The target is a MoaD/ThiS family protein from unclassified Elusimicrobiota.

Target sequence: MAVFASGIMKGMKIKVKVMGTLIRPFGADEFDYDCPPAATVRQLLGALKYEPRHIPHIMACVNGELRHQDHALKAGDSVVLSVTVGGG

Starting nanobody, numbered sequentially: QVQLVESGGGLVQAGGSLRLSCAASGSTDGLDVMGWYRQAPGKQRDFLAVIDIDGHTAYADSVKGRFTISRDNAKNTAYLQMNSLKVEDTAVYYCAARYPDTIEEWYWGQGTQVTVSS

The predicted pose of the binder on its target:
């Protein structure tokens, strides 16, 4: 009997680095993450379980460029997360 | 409170494989993330892998490709399959779990020793 891996979630593999005072979702500064397919930055932050009220204050640099939270991620992206610095 | 019990540790030769299990009991309803960490003597506890209730995984770069995390939600059990083991993988391995309403509050098992000999 062949068991297909159809029950294993197939996501986008990305690299995540968390900087500054932002809470580390898994207690680590860096990790490879199996992100939901076609996820935006906002959806990534939700998947990492950041509180909805805190999410708007998180900045994301994707492959070295600051992106809005509606930016769609793709496999292989490097995402650096931090809190907004400076005055509000 | 949730209680976590690790099993499957032991002595293995370098290049070998080992499968760890973590059974959660007690207040298991609503557990979201289960994961594995390890601590070698004199070192800080290191993140290895996590899996959430929906099956999304994260891995430390150091074990990617060699370790695989999985879970059986019906049994409230997480597994760590460790292949191509190296002497530097020698450590106490801890199961951890987290509920969805806090990112910082983790519950920990007692740990299981894994020793990799050359």
């Amino acid at each position: 009997m062949a068991v297909f891996a159809s029950g294993i979630m197939k996501g986008m593999k990305i690299k995540v680095k968390v900087m500054g005072t932002l809470i580390r979702p898994f207690g680590a500064d860096e990790f490879d993450y199996d992100c939901p397919p076609a996820a935006t930055v906002r959806q990534l932050l939700g998947a990492l379980k950041y509180e909805p009220r805190h999410i708007p204050h998180i900045m994301a640099c994707v492959n070295g460029e600051l992106r809005h939270q509606d930016h769609a991620l793709k496999a292989g992206d490097s995402v650096v997360l931090s809190v907004t610095v400076g005055g509000g | 409170q949730v209680q976590l019990v690790e099993s499957g540790g032991g002595l293995v030769q370098a290049g070998g494989s080992l499968r760890l299990s973590c059974a959660a009991s007690g207040s298991t309803d609503g557990l979201d993330v289960m994961g594995w960490y390890r601590q070698a003597p004199g070192k800080q506890r290191d993140f290895l892998a996590v899996i959430d209730i929906d099956g999304h995984t994260a891995y430390a770069d150091s074990v990617k490709g060699r370790f695989t995390i999985s879970r059986d939600n019906a049994k409230n059990t997480a597994y760590l399959q460790m292949n191509s083991l190296k002497v530097e993988d020698t450590a106490v391995y801890y199961c951890a779990a987290r509920y969805p309403d806090t990112i910082e509050e983790w519950y920990w098992g007692q740990g299981t020793q894994v020793t990799v000999s050359s």

All structures and binding outcomes here are computational predictions, and none has been measured.

## Trial 1: V50F and E104M

The binder's Val50, in CDR2, rests against target Phe26, while Glu104 in CDR3 touches target Ile23. With both substitutions, predicted affinity is much lower, and the starting design remains the parent sequence. No reliable complex emerges. A phenylalanine may crowd Phe26, but the two effects cannot be separated.

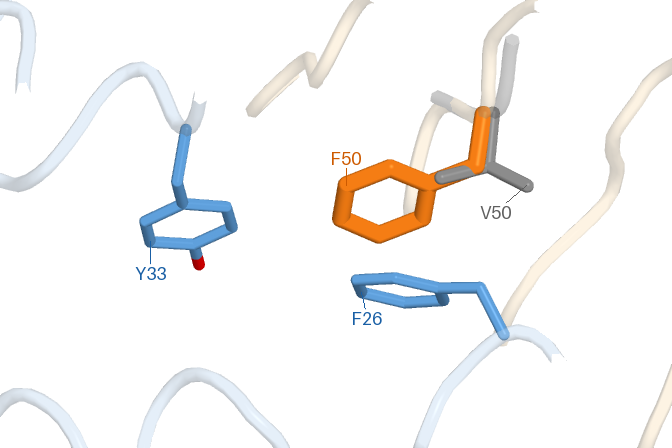
V50F beside target Phe26 and Tyr33, with the old side chain gray, the new one orange and target residues blue. Only one of the repeated predictions is pictured each time, with dashes for its possible hydrogen bonds; the text counts only contacts that most of the models share.

## Trial 2: H56Y and W106M

His56 in CDR2 contacts target Pro36, and Trp106 in CDR3 lies against target Phe26. The pair lowers predicted affinity and is dropped. Tyr56 reaches target Met9 and Cys35 as well as Pro36, but Met106 makes no lasting contact. Losing an aromatic partner for Phe26 may outweigh what the tyrosine adds.

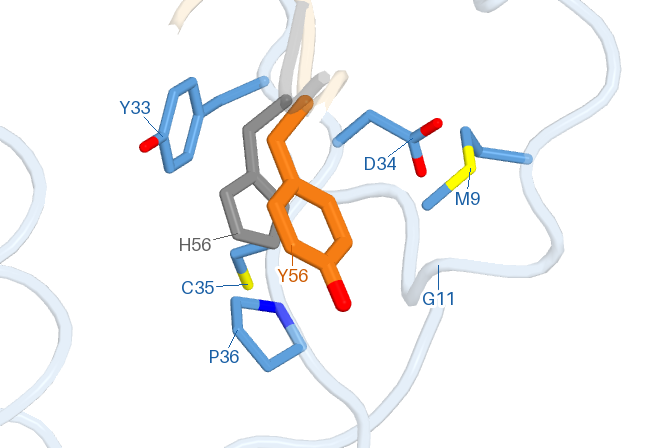
H56Y near target Met9, Cys35 and Pro36.

## Trial 3: D32A and Y59G

The binder's Asp32, in CDR1, forms a salt bridge with target Lys49. Tyr59 in CDR2 shares a backbone hydrogen bond with the target's own Asp32. Predicted affinity falls sharply, so neither substitution is kept. The binding mode becomes uncertain. Alanine cannot form the salt bridge, and a flexible glycine may loosen the backbone pairing.

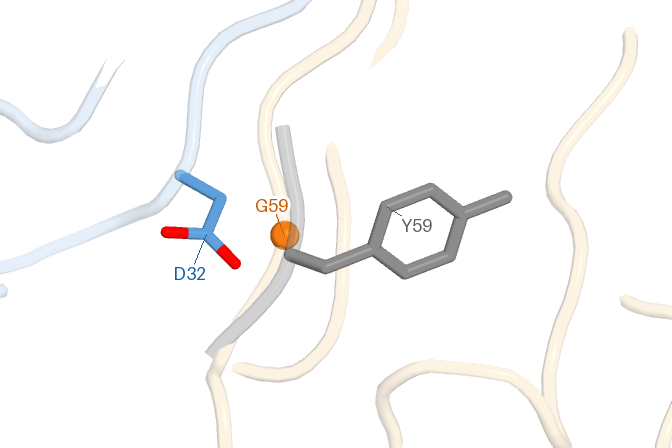
Y59G opposite target Asp32.

## Trial 4: D32G

This time the binder's Asp32, partner of target Lys49, changes alone. Predicted affinity is far lower, and the aspartate stays. Gly32 has no stable target contact, and the hydrogen bond from binder Arg98 to the backbone of target Pro25 also disappears. The aspartate probably both pairs with the lysine and helps position neighboring binder loops.

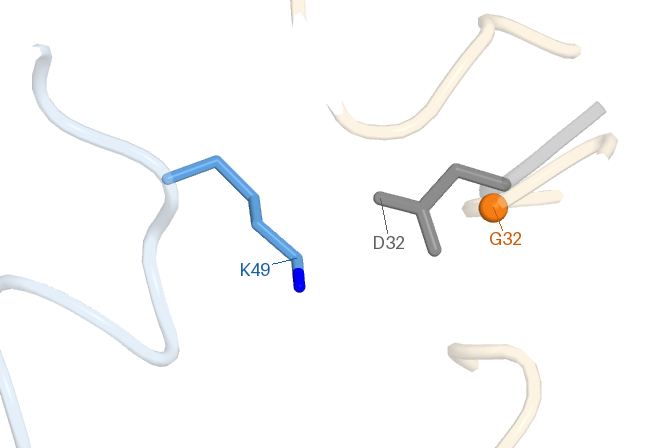
D32G near target Lys49.

## Trial 5: T57N and R98G

Thr57 in CDR2 pairs its backbone with that of target Asp34, and Arg98 in CDR3 hydrogen-bonds to the backbone of target Pro25. The result is much lower predicted affinity, leaving the parent sequence unchanged. The complex cannot be modelled with confidence. Glycine removes the side chain that reaches Pro25, and asparagine favors an extended backbone less than threonine does, so either could contribute.

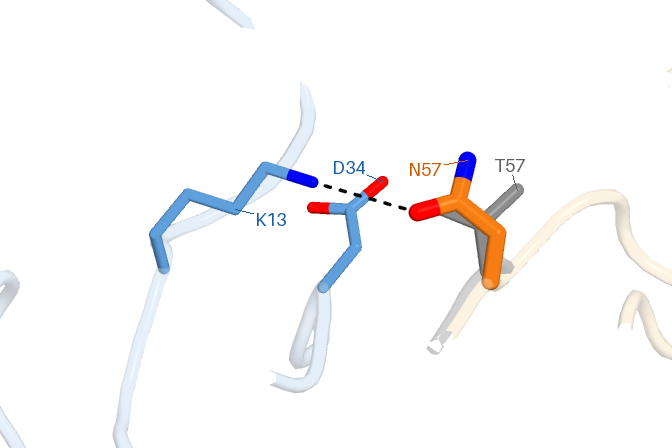
T57N with target Lys13 and Asp34.

## Trial 6: V50A and D101T

Binder Val50 touches target Phe26, whereas Asp101 in CDR3 has no consistent partner. Predicted affinity is higher, and this variant becomes the parent sequence. Ala50 still meets Phe26, Thr101 makes no lasting contact, and binder Ala58 loses touch with target Tyr33. The contacts do not explain the gain. More room for Phe26 would fit trial 1, but removing a negative charge could also help.

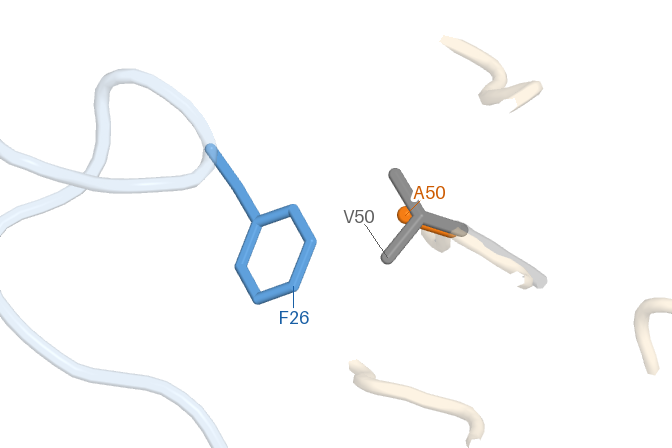
V50A next to target Phe26.

## Trial 7: T57I and R98F

These substitutions revisit the binder residues that hydrogen-bond to the backbones of target Asp34 and Pro25, respectively. Predicted affinity drops steeply, and both are discarded. Ile57 preserves the backbone pairing, Phe98 leans on target Phe26, and binder Asp52 gains a salt bridge with target Lys49. The lost bond to Pro25 is a plausible cause, since phenylalanine has no side-chain donor.

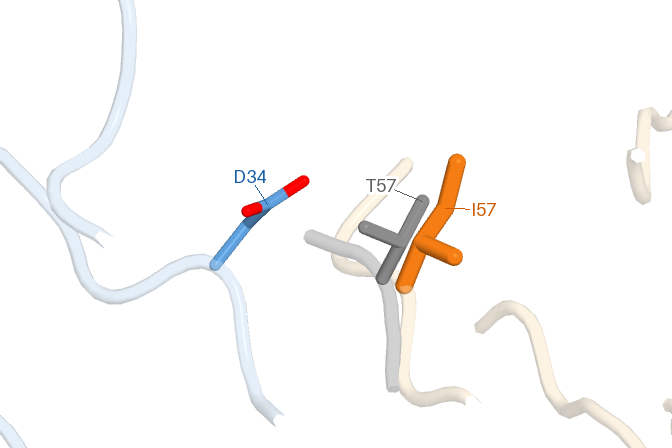
T57I opposite target Asp34.

## Trial 8: T57P

Binder Thr57, bonded through its backbone to target Asp34, is now replaced on its own. Proline gives lower predicted affinity and is not retained. A backbone hydrogen bond survives and the ring touches Asp34, but binder Asp61 now lies near the like charge of target Glu30. Proline is rigid and lacks an amide hydrogen, so it probably fits less well along the target's strand.

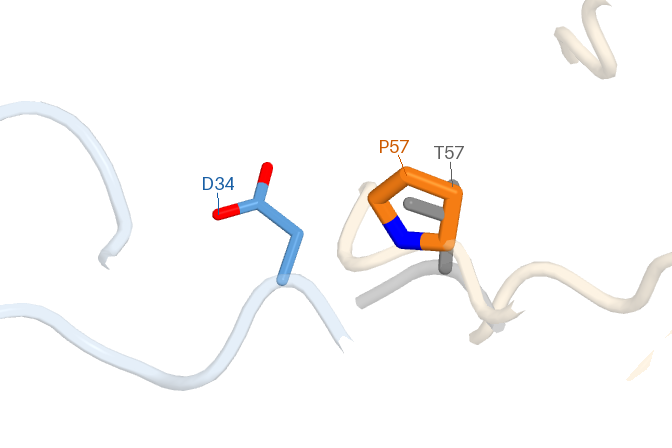
T57P beside target Asp34.

## Trial 9: H56F and E104M

In the current parent sequence, His56 contacts target Tyr33 and Pro36, and Glu104 contacts target Ile23. Predicted affinity is lower with this pair, so it is set aside. Phe56 keeps both neighbors and adds target Cys35, Met104 still touches Ile23, and binder Ala58 regains target Tyr33. These contacts leave the decline unexplained, and show that touching more of the target need not improve a design.

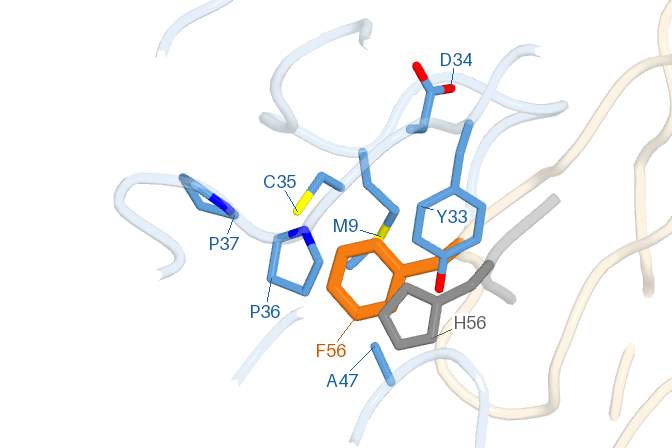
H56F among target Tyr33, Cys35 and Pro36.

## Trial 10: D32E and R98K

Both substitutions preserve charge, one at the binder's salt bridge to target Lys49 and the other at its hydrogen bond to target Pro25. Predicted affinity comes out lower, and the parent sequence stands. Glu32 touches Lys49 without a salt bridge, and Lys98 only grazes Pro25. Binder Ile103 loses target Ile23 and Pro25, although binder Thr102 and Trp106 pick up target Glu51 and Gly27, respectively. Side-chain length and shape seem to matter here along with charge.

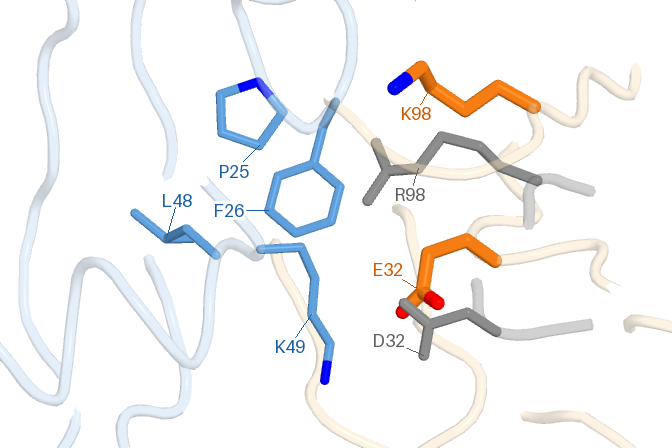
R98K and D32E near target Pro25, Phe26 and Lys49.

## Trial 11: R98E and E104F

In CDR3, Arg98 bonds to the backbone of target Pro25, and Glu104 sits against target Ile23. The variant has far lower predicted affinity and goes no further. Its placement on the target is unresolved. Glutamate cannot donate a hydrogen bond to a backbone carbonyl, which may be the problem, though Arg98 is never changed alone.

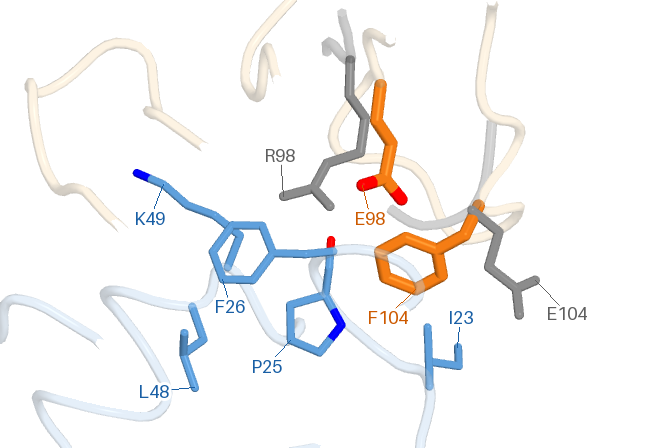
E104F and R98E near target Ile23, Pro25 and Phe26.

## Trial 12: Y59F and I103L

Binder Tyr59 pairs with the backbone of target Asp32, while Ile103 in CDR3 nestles among target Ile23, Pro25 and Tyr50. Predicted affinity is essentially unchanged, and the parent sequence is retained. Phe59 keeps the backbone bond, which needs no side-chain hydroxyl. Leu103 holds on to Ile23 and Tyr50 and trades Pro25 for target Lys49, suggesting that this patch accepts different hydrophobic shapes.

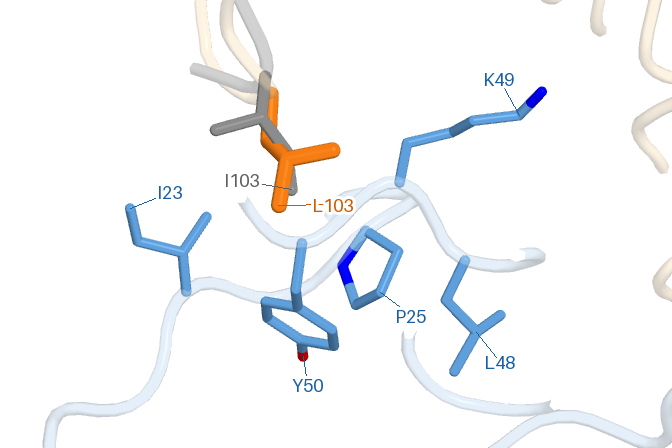
I103L among target Ile23, Pro25, Lys49 and Tyr50.

## Trial 13: D52Y and E104D

Asp52 in CDR2 only brushes target Tyr33, Ala47 and Lys49, and binder Glu104 touches target Ile23. Together the substitutions give much lower predicted affinity and are rejected. Tyr52 presses against the same residues plus target Phe26, while the shorter Asp104 hardly reaches Ile23. Added contact may be poor compensation for removing a negative charge near Lys49.

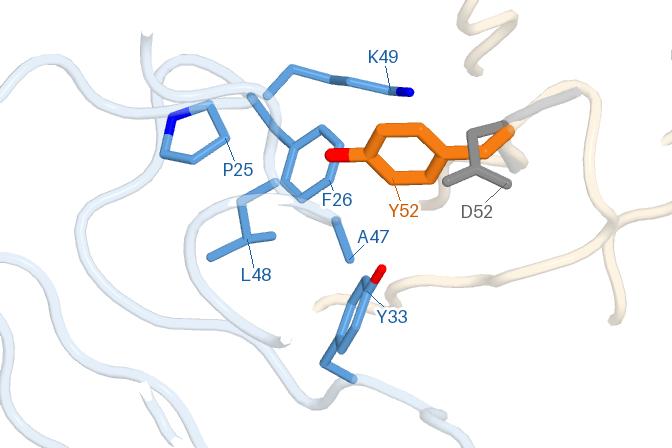
D52Y with target Phe26, Tyr33, Ala47 and Lys49.

## Trial 14: H56R

Binder His56 lies against target Tyr33 and Pro36. Arginine raises predicted affinity, and H56R joins the parent sequence. Arg56 still contacts Pro36, and now lies along target Asp34 and forms a salt bridge with it. That charge pairing, which neither tyrosine nor phenylalanine can offer, is the likely source of the gain.

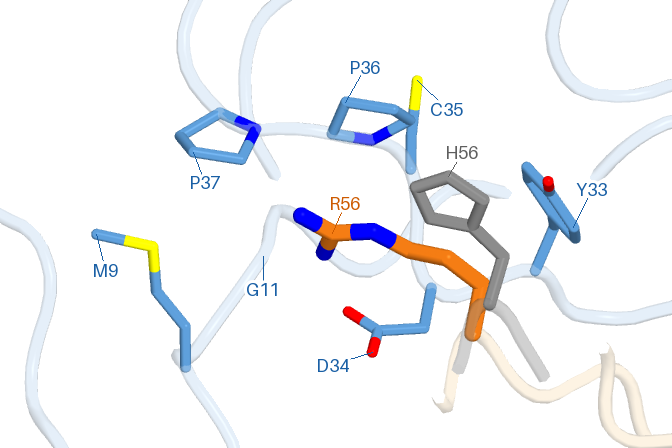
H56R near target Tyr33, Asp34 and Pro36.

## Trial 15: R56K and T57P

Both binder residues engage target Asp34, Arg56 by a salt bridge and Thr57 through the backbone. Arg56 also touches target Pro36. Predicted affinity is far lower, so neither substitution carries forward. Lys56 contacts only target Tyr33, and Pro57 touches Asp34 without the backbone bond. Losing both polar links probably explains the drop, but proline is already unfavorable alone, so lysine's share is unknown.

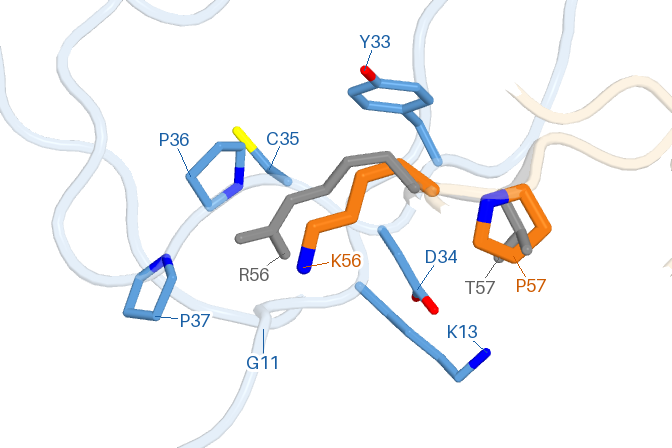
R56K and T57P near target Tyr33, Asp34 and Pro36.

## Trial 16: P100G and I103F

Pro100 in CDR3 has no regular target contact, and binder Ile103 meets target Ile23, Pro25 and Tyr50. This combination has higher predicted affinity and becomes the new parent sequence. Phe103 keeps those neighbors and adds target Lys49, which Gly100 also skims, while binder Glu104 leaves Ile23. The ring may cover the patch more fully, and glycine may let the loop adjust, but neither is tested alone.

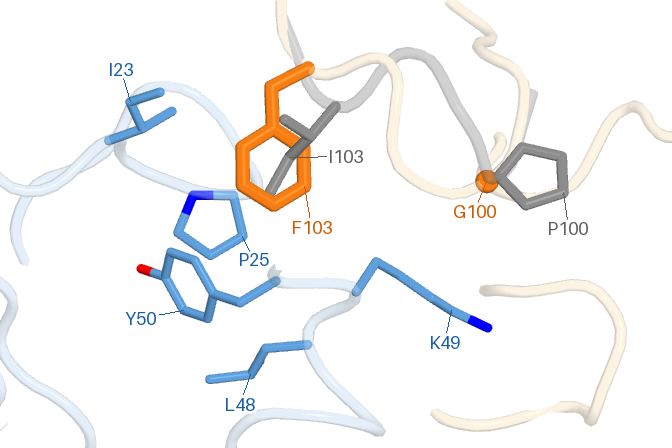
I103F and P100G around target Ile23, Pro25, Lys49 and Tyr50.

## Trial 17: A58I

Ala58 in CDR2 sits against target Phe26 and Phe31. Isoleucine makes predicted affinity much lower, and alanine is kept. No dependable binding geometry is found. Although the surroundings are hydrophobic, there is probably too little room for a branched side chain between the paired backbones and these rings.

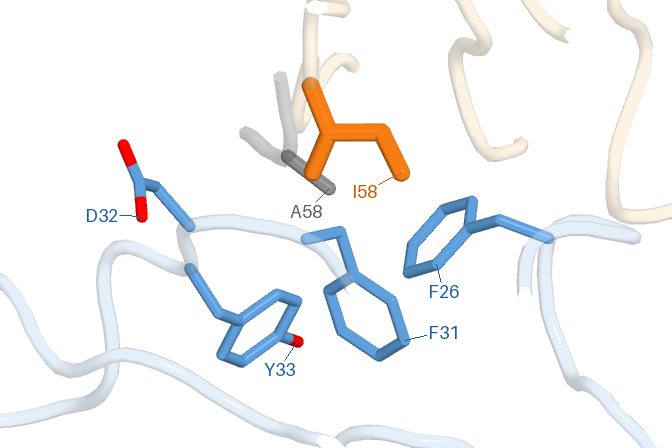
A58I beside target Phe26 and Phe31.

## Trial 18: D52I and R56Y

In the present parent sequence, Asp52 forms a salt bridge with target Lys49. Arg56 forms another with target Asp34 and touches target Tyr33 and Pro36. Predicted affinity falls a long way, and the pair is discarded. Ile52 contacts Tyr33, and Tyr56 lies against Tyr33, Pro36 and target Cys35. Nonpolar contact apparently cannot replace the lost charge pairs.

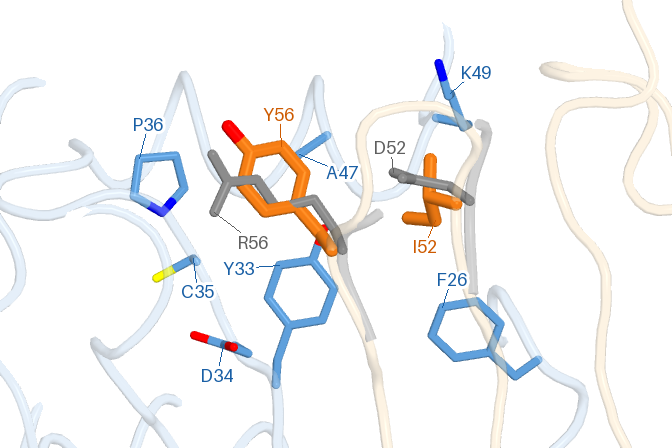
R56Y and D52I near target Tyr33, Asp34, Pro36 and Lys49.

## Trial 19: D52E and D54L

Both CDR2 aspartates are near target Lys49, with Asp52 forming a salt bridge and Asp54 making only glancing contact. The substitutions leave predicted affinity much lower and are not adopted. Glu52 hydrogen-bonds to target Tyr33 instead, and Leu54 has no lasting partner. Binder Arg56 also bonds to Tyr33 and loses its salt bridge with target Asp34. The longer glutamate may redirect this polar network, though the lost charge at 54 could matter too.

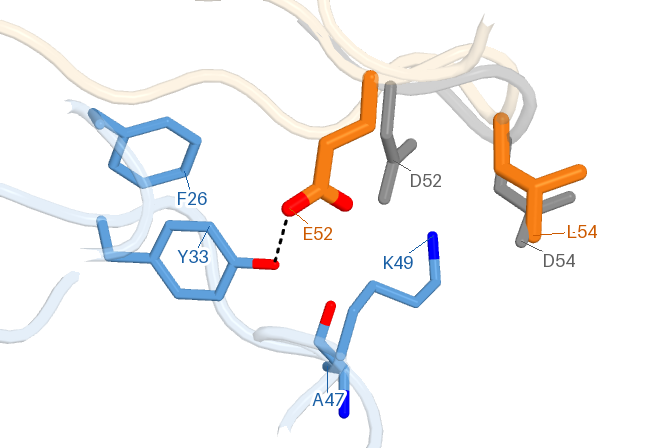
D52E and D54L near target Tyr33, Ala47 and Lys49.

## What the predictions favor

The best design comes from trial 16 and carries V50A, H56R, P100G, D101T and I103F. Its interface is confidently modelled, and its predicted affinity is much higher than that of the starting nanobody.

Final sequence: QVQLVESGGGLVQAGGSLRLSCAASGSTDGLDVMGWYRQAPGKQRDFLAAIDIDGRTAYADSVKGRFTISRDNAKNTAYLQMNSLKVEDTAVYYCAARYGTTFEEWYWGQGTQVTVSS

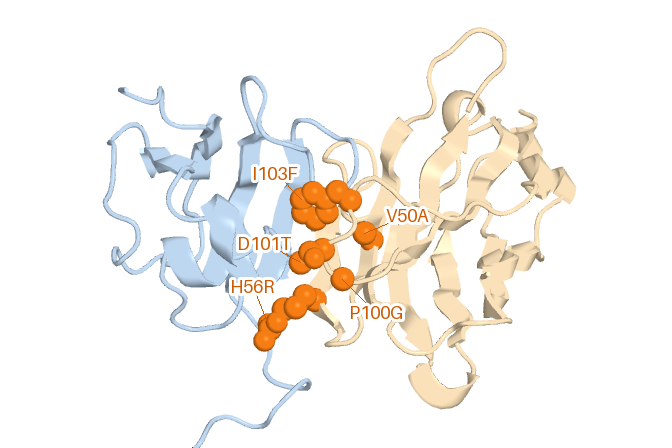
The final complex, with the target pale blue, the binder pale orange and side chains that differ from the start as orange spheres.

The predictions favor a binder that surrounds target Phe26, here with Val33, Phe47, Ala50 and Ala58, while framework Tyr37 hydrogen-bonds to its backbone. Small side chains suit position 58 and probably position 50. A larger hydrophobic residue suits binder position 103, where phenylalanine spans target Ile23, Pro25, Lys49 and Tyr50, with binder Thr101 nearby against Lys49 and target Glu51.

Along the target's strand, binder positions 57 and 59 pair with the backbones of Asp34 and Asp32, and the best design keeps threonine and tyrosine there. Polar side chains complete the interface: aspartates at binder positions 32 and 52 for target Lys49, arginine at 56 for target Asp34, and arginine at 98 for the backbone of target Pro25. Framework Asp61 and Lys64 pair with target Lys15 and Asp32, respectively, but are never varied.

The clearest things to avoid, each shown by a single substitution, are glycine at binder position 32, proline at 57 and the bulk of isoleucine at 58. The paired substitutions also argue against trading charged partners for hydrophobic contact, or assuming that another residue of the same charge will reach the same place.